Engineer: What is the target, and where does the binder sit?

Analyst: The target is a protein annotated as a nitrate reductase from Mycobacteriaceae, possibly just one domain of it. The binder, a nanobody, sits against helices and an adjoining loop. All structures and outcomes here are computed by a model, and none is measured.

Engineer: The target sequence is: MRGFVNPGGAASASTAPRPDPGHVRTLKAVVAEVLRLDAEATVVVQQLACVEPGCPPVETVIGVLGTPRRTWKFARPTADISSAELQAHLTDYPEGHDHDHAD

The starting nanobody is: QVQLQESGGGLVQAGGSLRLSCAASERTFSNYGMGWFRQGPGKEREFAAAISRSGHLRYYADSVKGRFTISRDNDKNTVYLQMNSLKPDDTAVYYCAATDTLLLDLLPKIGAYDYWGQGTQVTVSS

Predicted complex (target, then binder):
């Protein structure tokens, strides 16, 4: 019952409440708009357990599938990522980054 | 300098539909966010709908959600407002506007818009 056991170093599905589907659609649209993606591009938004030291227990991974794949990681639940914040990060790191630096 | 010209207004019975168009004179139209604003009798000009420069994001005032659809054709330098299920309260002058802001959360904000059309009257009879 104690939540202090973290069974692996791999990311796993989050136990946090599922983010609102409308919000997820908005974040995907922000990515597509800021990066000017075409209609065939695939954007994914996934809320995961974060196992790295100094990270909150929940992280959000936003990715643009393709070659190369681009990934943005945020050390927060998906619900806590605003459109304005996402736009700023995509502008600063159009090719991706490892983790949000707002720790 | 962007010049904007609305068309498609007119008189329609409640429950009817109209499609507004806004033609822009600027080759770089695809660099502008676009909005439709309206001013009813005795009211302040208010936000109705907005669309991002690539069209991925669309915003609507609560009063028009589900009834109005904004779209754009960047090849034709034109933005559209499809208005369905019209109500007498939709009676207003409809203005097309353009903004060069890159900030997506400002697209519904009237203060972000520097370029305006002359407006087209929409009158919805009961």

With each chain numbered sequentially, what touches what?

Analyst: The nanobody's CDR2 loop gathers around target E33, with target A29, V30, A32 and R36 nearby. Its CDR3 reaches target V30, E33 and Q87, and its CDR1 hydrogen-bonds to target R36.

Engineer: The first step is R to S at position 53, in CDR2.

Analyst: It scores far below the start. Binder R53 hydrogen-bonds to target E33 through its backbone and lies near the like-charged target R36. Serine removes that charge, yet the complex has no reliable pose, so the contacts leave the drop unexplained.

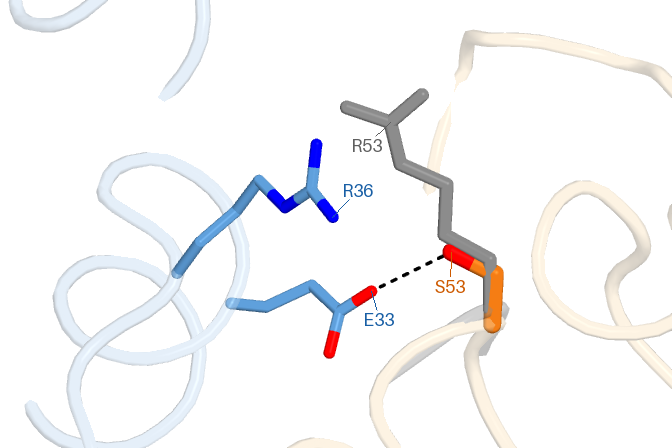
R to S at binder position 53 near target E33 and R36, with the old side chain gray, the new one orange and the target blue. Here and below, any dashes link polar atoms that lie close in one sampled model; only those that persist from model to model count as bonds in the text.

Engineer: What about L to Y at position 104, in CDR3?

Analyst: The predicted effect is strongly negative. Binder L104 rests on target V30, E33 and Q87, and its backbone bonds to Q87. Tyrosine yields no dependable pose, perhaps because its ring is too large for this spot.

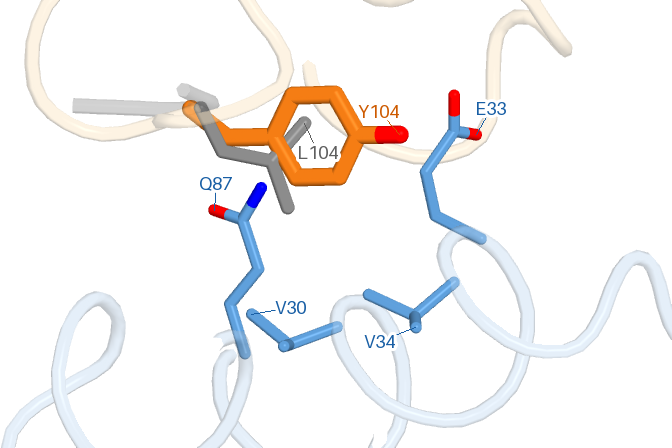
L to Y at position 104, with target V30, E33, V34 and Q87.

Engineer: And L to G at position 57, in CDR2?

Analyst: That is expected to hurt badly. Binder L57 covers target A29, V30 and E33. Glycine has no side chain to bury this largely nonpolar patch, which may be why the model cannot place the binder with confidence.

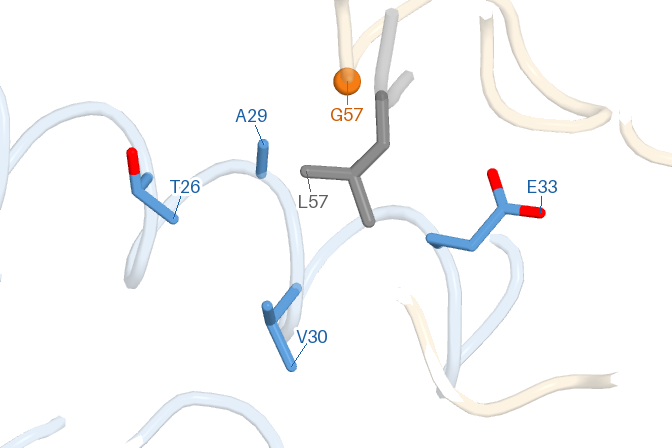
L to G at position 57, with target T26, A29, V30 and E33.

Engineer: Now take R to K at position 53, G to S at 55, H to N at 56 and L to I at 103 together.

Analyst: This variant is predicted to bind much more weakly. In the start, binder residues 53, 55 and 56 make backbone hydrogen bonds to target E33, H56 also lies against target A32 and E33, and L103 only grazes target Q87. The variant's placement is uncertain, and no single mutation can be blamed.

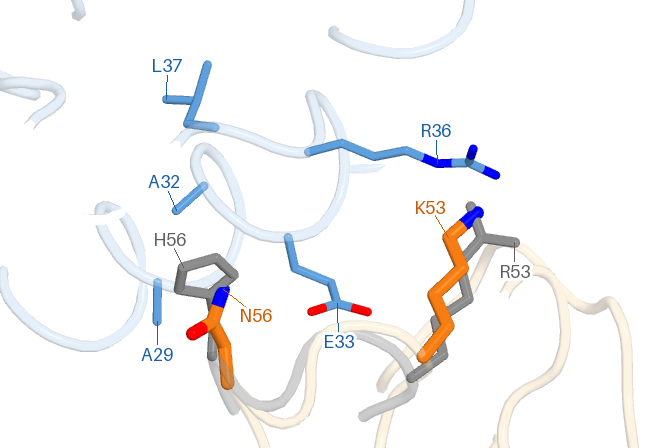
H to N at position 56 and R to K at 53, with target A29, A32, E33, R36 and L37.

Engineer: How does L to F at position 102, in CDR3, fare?

Analyst: It scores far below the start, with no trustworthy pose. Binder L102 reaches target Q87 through a backbone hydrogen bond, which phenylalanine could also make. The ring may disturb the loop, but the contacts do not show why.

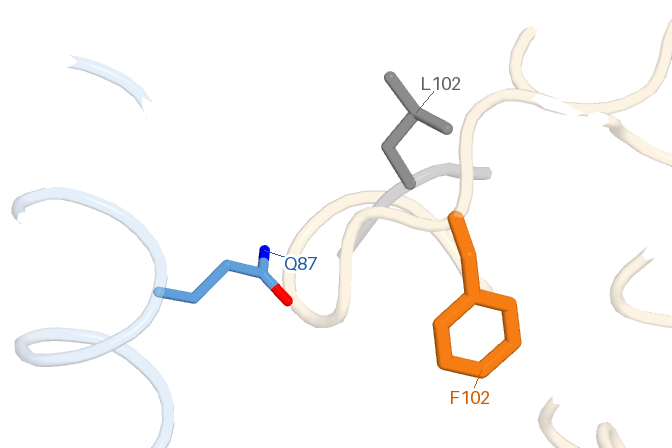
L to F at position 102, with target Q87.

Engineer: What does L to Y at position 57 do?

Analyst: It is predicted to weaken binding sharply, and no clear pose emerges. Since glycine also fares poorly, the patch at target A29 and V30 seems to favor a medium-sized nonpolar side chain like leucine.

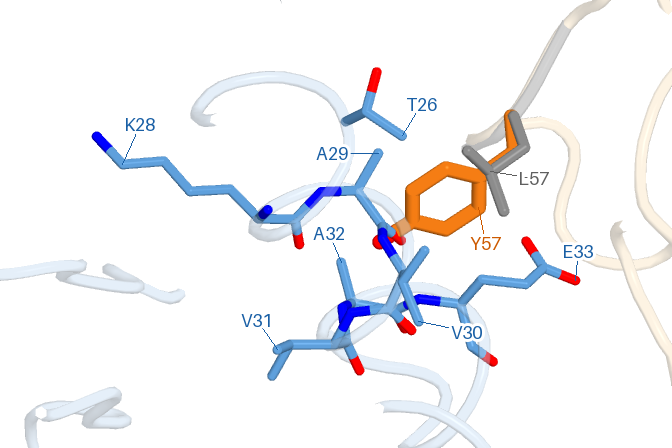
L to Y at position 57, overlaid on the earlier design's pose, with target residues including A29, V30 and E33.

Engineer: Suppose we combine S to T at position 52, L to F at 57, L to R at 102 and L to F at 104.

Analyst: The predicted effect is large and negative, and the pose is unresolved. Binder S52 hydrogen-bonds to target E33 and sits against it, so threonine's extra methyl might crowd it. The rings at 57 and 104 recall the tyrosine steps, and 102 gains a charge, but these effects cannot be separated.

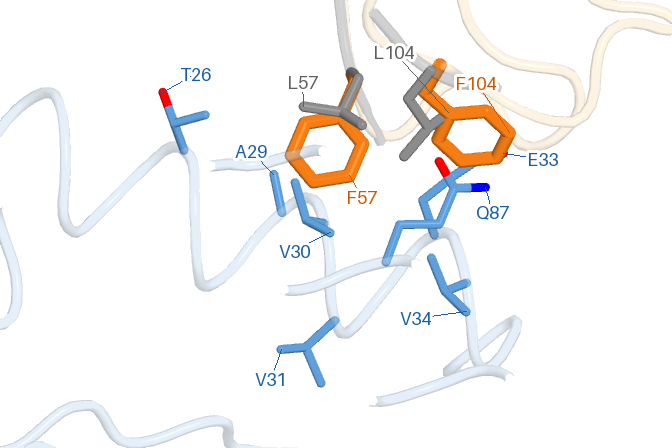
L to F at positions 57 and 104, overlaid on the earlier design's pose, with target residues including A29, V30, E33 and Q87.

Engineer: What happens with S to D at position 54, in CDR2?

Analyst: It is expected to hurt greatly. Binder S54 hydrogen-bonds to target R36 and, through its backbone, to target E33. Aspartate could pair with R36, but it also brings negative charge near E33. Repulsion is plausible, though there is no reliable pose to confirm it.

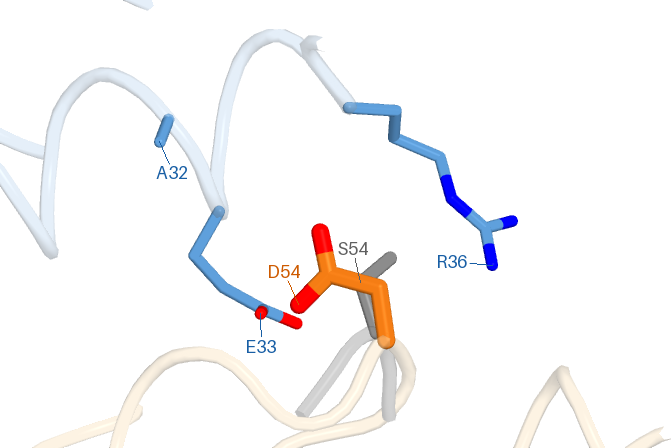
S to D at position 54, overlaid on the earlier design's pose, with target A32, E33 and R36.

Engineer: And S to L at position 54?

Analyst: This is predicted to bind more tightly and becomes the best design so far. Leucine keeps the backbone bond to target E33 and trades serine's bond to target R36 for packing against both residues, probably along their carbon stems. That appears to outweigh the further loss of backbone bonds from binder S30 to R36 and binder G55 to E33.

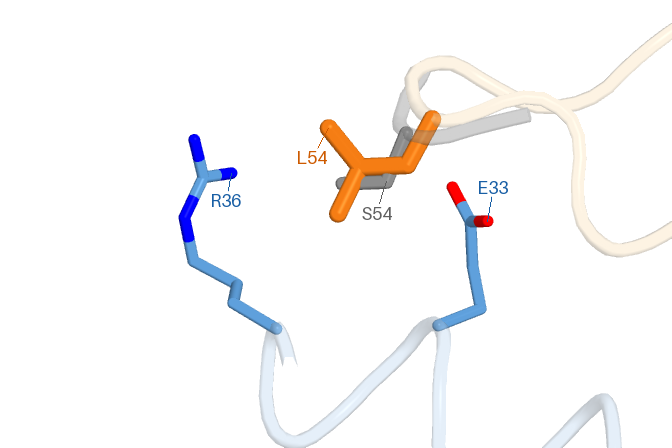
S to L at position 54, with target E33 and R36.

Engineer: With L54 carried forward, what about F to L at position 29, in CDR1?

Analyst: It scores about level with the best design so far, so F29 stays. Neither side chain has a lasting contact with the target.

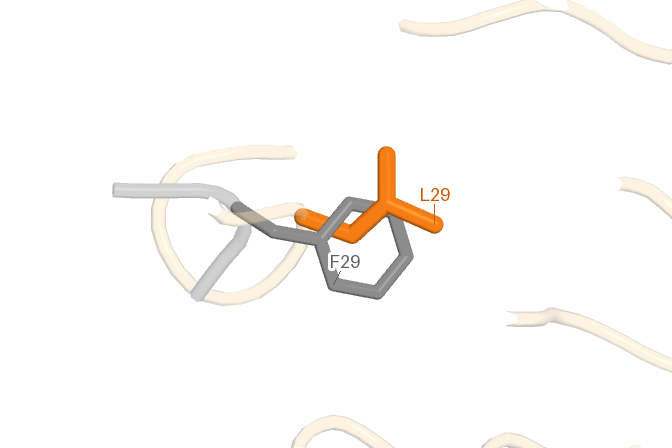
F to L at position 29, with no target residue near enough to draw.

Engineer: How about L to S at position 103, in CDR3?

Analyst: The predicted effect is neutral, and L103 remains. Both residues merely brush target Q87, so side-chain character seems to matter little here.

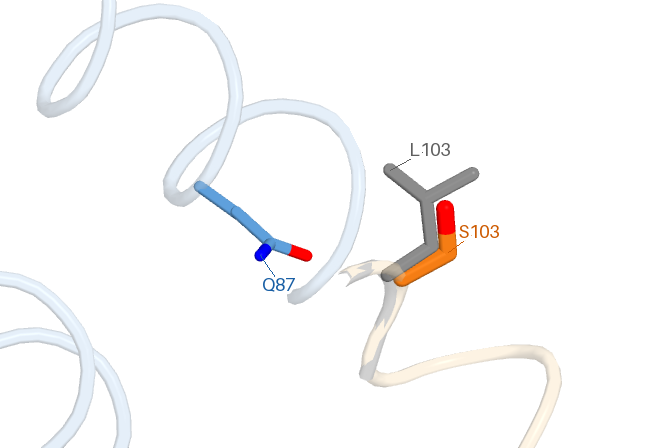
L to S at position 103, with target Q87.

Engineer: What does R to K at position 53 do by itself?

Analyst: Predicted binding is essentially unchanged, so it is not kept. Lysine retains the backbone bond to target E33, and easing the close approach of like charges at target R36 brings no evident gain. This hints that lysine was not the problem in the earlier combination, although that variant lacked L54.

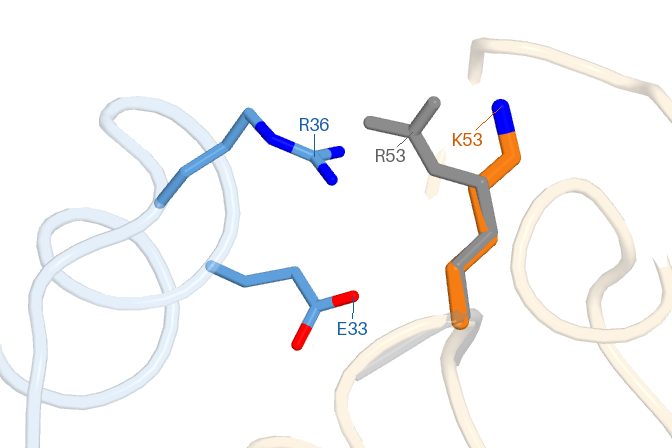
R to K at position 53, with target E33 and R36.

Engineer: And L to P at position 54?

Analyst: It scores far below the best design so far, without a credible pose. Binder L54 lies against target E33 and R36 and bonds to E33 through its backbone. Proline has no backbone NH to donate and restricts the loop's shape, so it likely disrupts that arrangement.

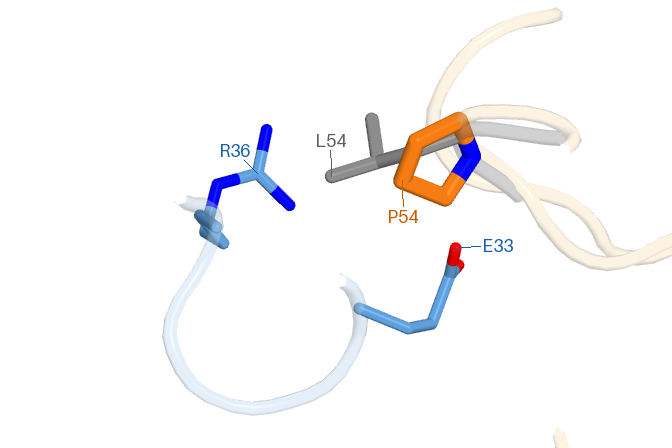
L to P at position 54, overlaid on the earlier design's pose, with target E33 and R36.

Engineer: What about L to I at position 102?

Analyst: It is expected neither to help nor to hurt, and L102 stays. The backbone bond to target Q87 survives. Given the phenylalanine result, this position seems to tolerate a similar-sized side chain, though not just any.

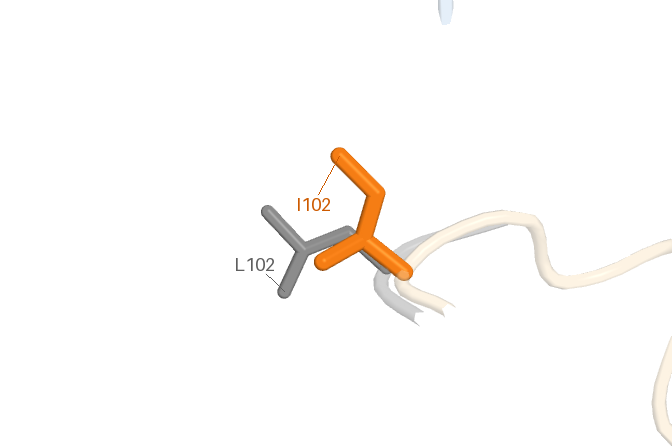
L to I at position 102, with no target residue near enough to draw.

Engineer: Consider R to W at position 53, H to R at 56, L to I at 104 and A to G at 112.

Analyst: Together they are predicted to strengthen binding, giving a new best design so far. Binder W53 keeps its backbone bond to target E33, adds a bond to that residue's backbone, and packs against target E33 and V34, with no positive charge to oppose target R36. Binder R56 gives up histidine's contact with target A29, but forms a salt bridge with E33 and hydrogen-bonds to the backbone of target A32 and L37.

Binder I104 keeps leucine's contacts with target V30 and Q87, while position 112 stays clear of the target. Elsewhere, binder S30 and G55 regain their bonds, binder N31 bonds to target R36, and binder L57 loses its packing on E33. The new contacts point to 53 and 56, but neither mutation is isolated.

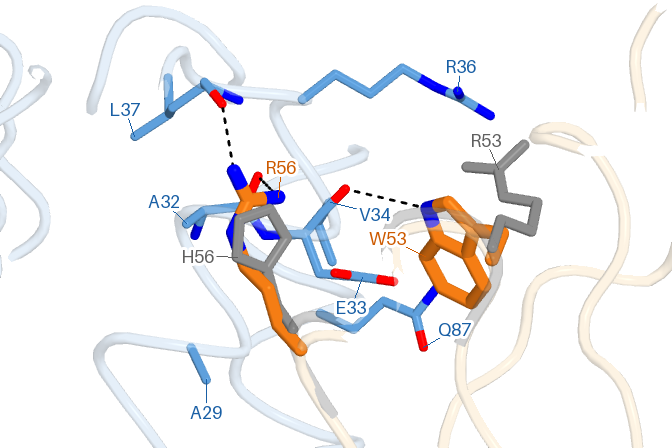
H to R at position 56 and R to W at 53, with target residues including A32, E33, V34, R36 and L37.

Engineer: From that design, what about L to G at position 54, R to T at 58, L to R at 102 and I to L at 104?

Analyst: The variant is predicted to bind far more weakly and is dropped. Binder G54 keeps the backbone bond but loses the packing on target E33 and R36. Binder R102 still bonds to target Q87, yet brings positive charge close to R36. Position 58 has no stable target contact either way, and L104 matches isoleucine's contacts.

Although binder L57 regains E33, binder W53 loses its own backbone bond to E33 and its contact with target V34, and binder R56 loses its bond to target A32. Lost packing and repulsion may both contribute.

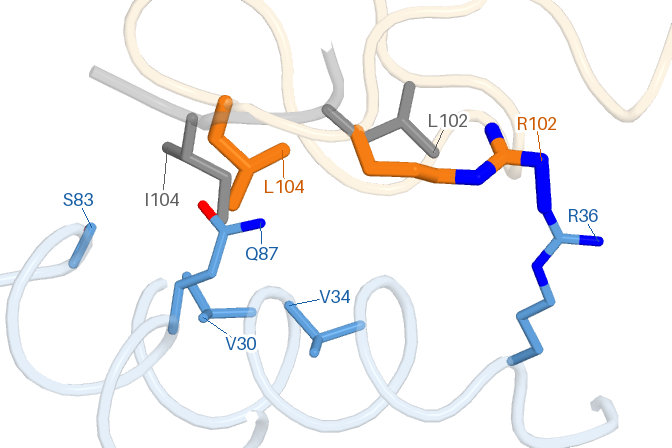
I to L at position 104 and L to R at 102, with target V30, V34, R36, S83 and Q87.

Engineer: Which design is best overall?

Analyst: The one carrying W53, L54, R56, I104 and G112. It scores far above the start, and its interface is predicted with confidence.

Its sequence is: QVQLQESGGGLVQAGGSLRLSCAASERTFSNYGMGWFRQGPGKEREFAAAISWLGRLRYYADSVKGRFTISRDNDKNTVYLQMNSLKPDDTAVYYCAATDTLLIDLLPKIGGYDYWGQGTQVTVSS

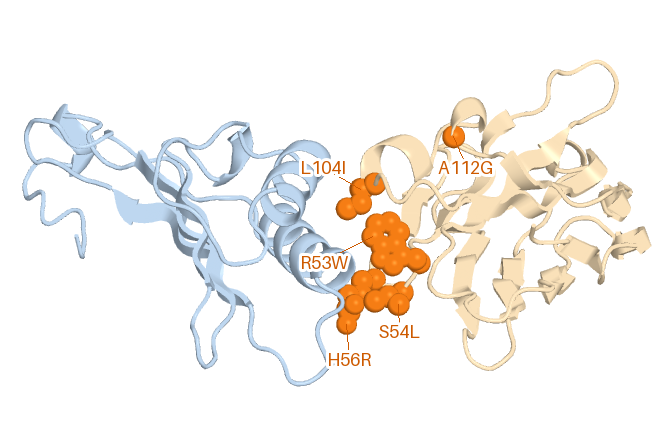
The final complex, with the target pale blue, the binder pale orange and the side chains that differ from the start as orange spheres.

Engineer: So what does this target want from a binder?

Analyst: The predictions favor a CDR2 that surrounds target E33, with a hydrogen bond from binder S52 and backbone bonds from binder positions 53 to 56. Leucine at 54 is the one gain shown by a single mutation. Tryptophan at 53, against target V34, and arginine at 56, pairing with E33, are supported as part of a group.

They also favor medium-sized aliphatic side chains at binder 57 and 104, covering target A29, V30 and Q87, with backbone bonds from 102 and 104 to Q87. Binder S30 and N31 add bonds to target R36, while binder 29 and 103 tolerate the changes tried.

The predictions argue against aromatic rings at 57, 102 and 104, glycine at 57, serine at 53, and aspartate or proline at 54. Glycine at 54 and arginine at 102 are also suspect, though they appear only in combinations.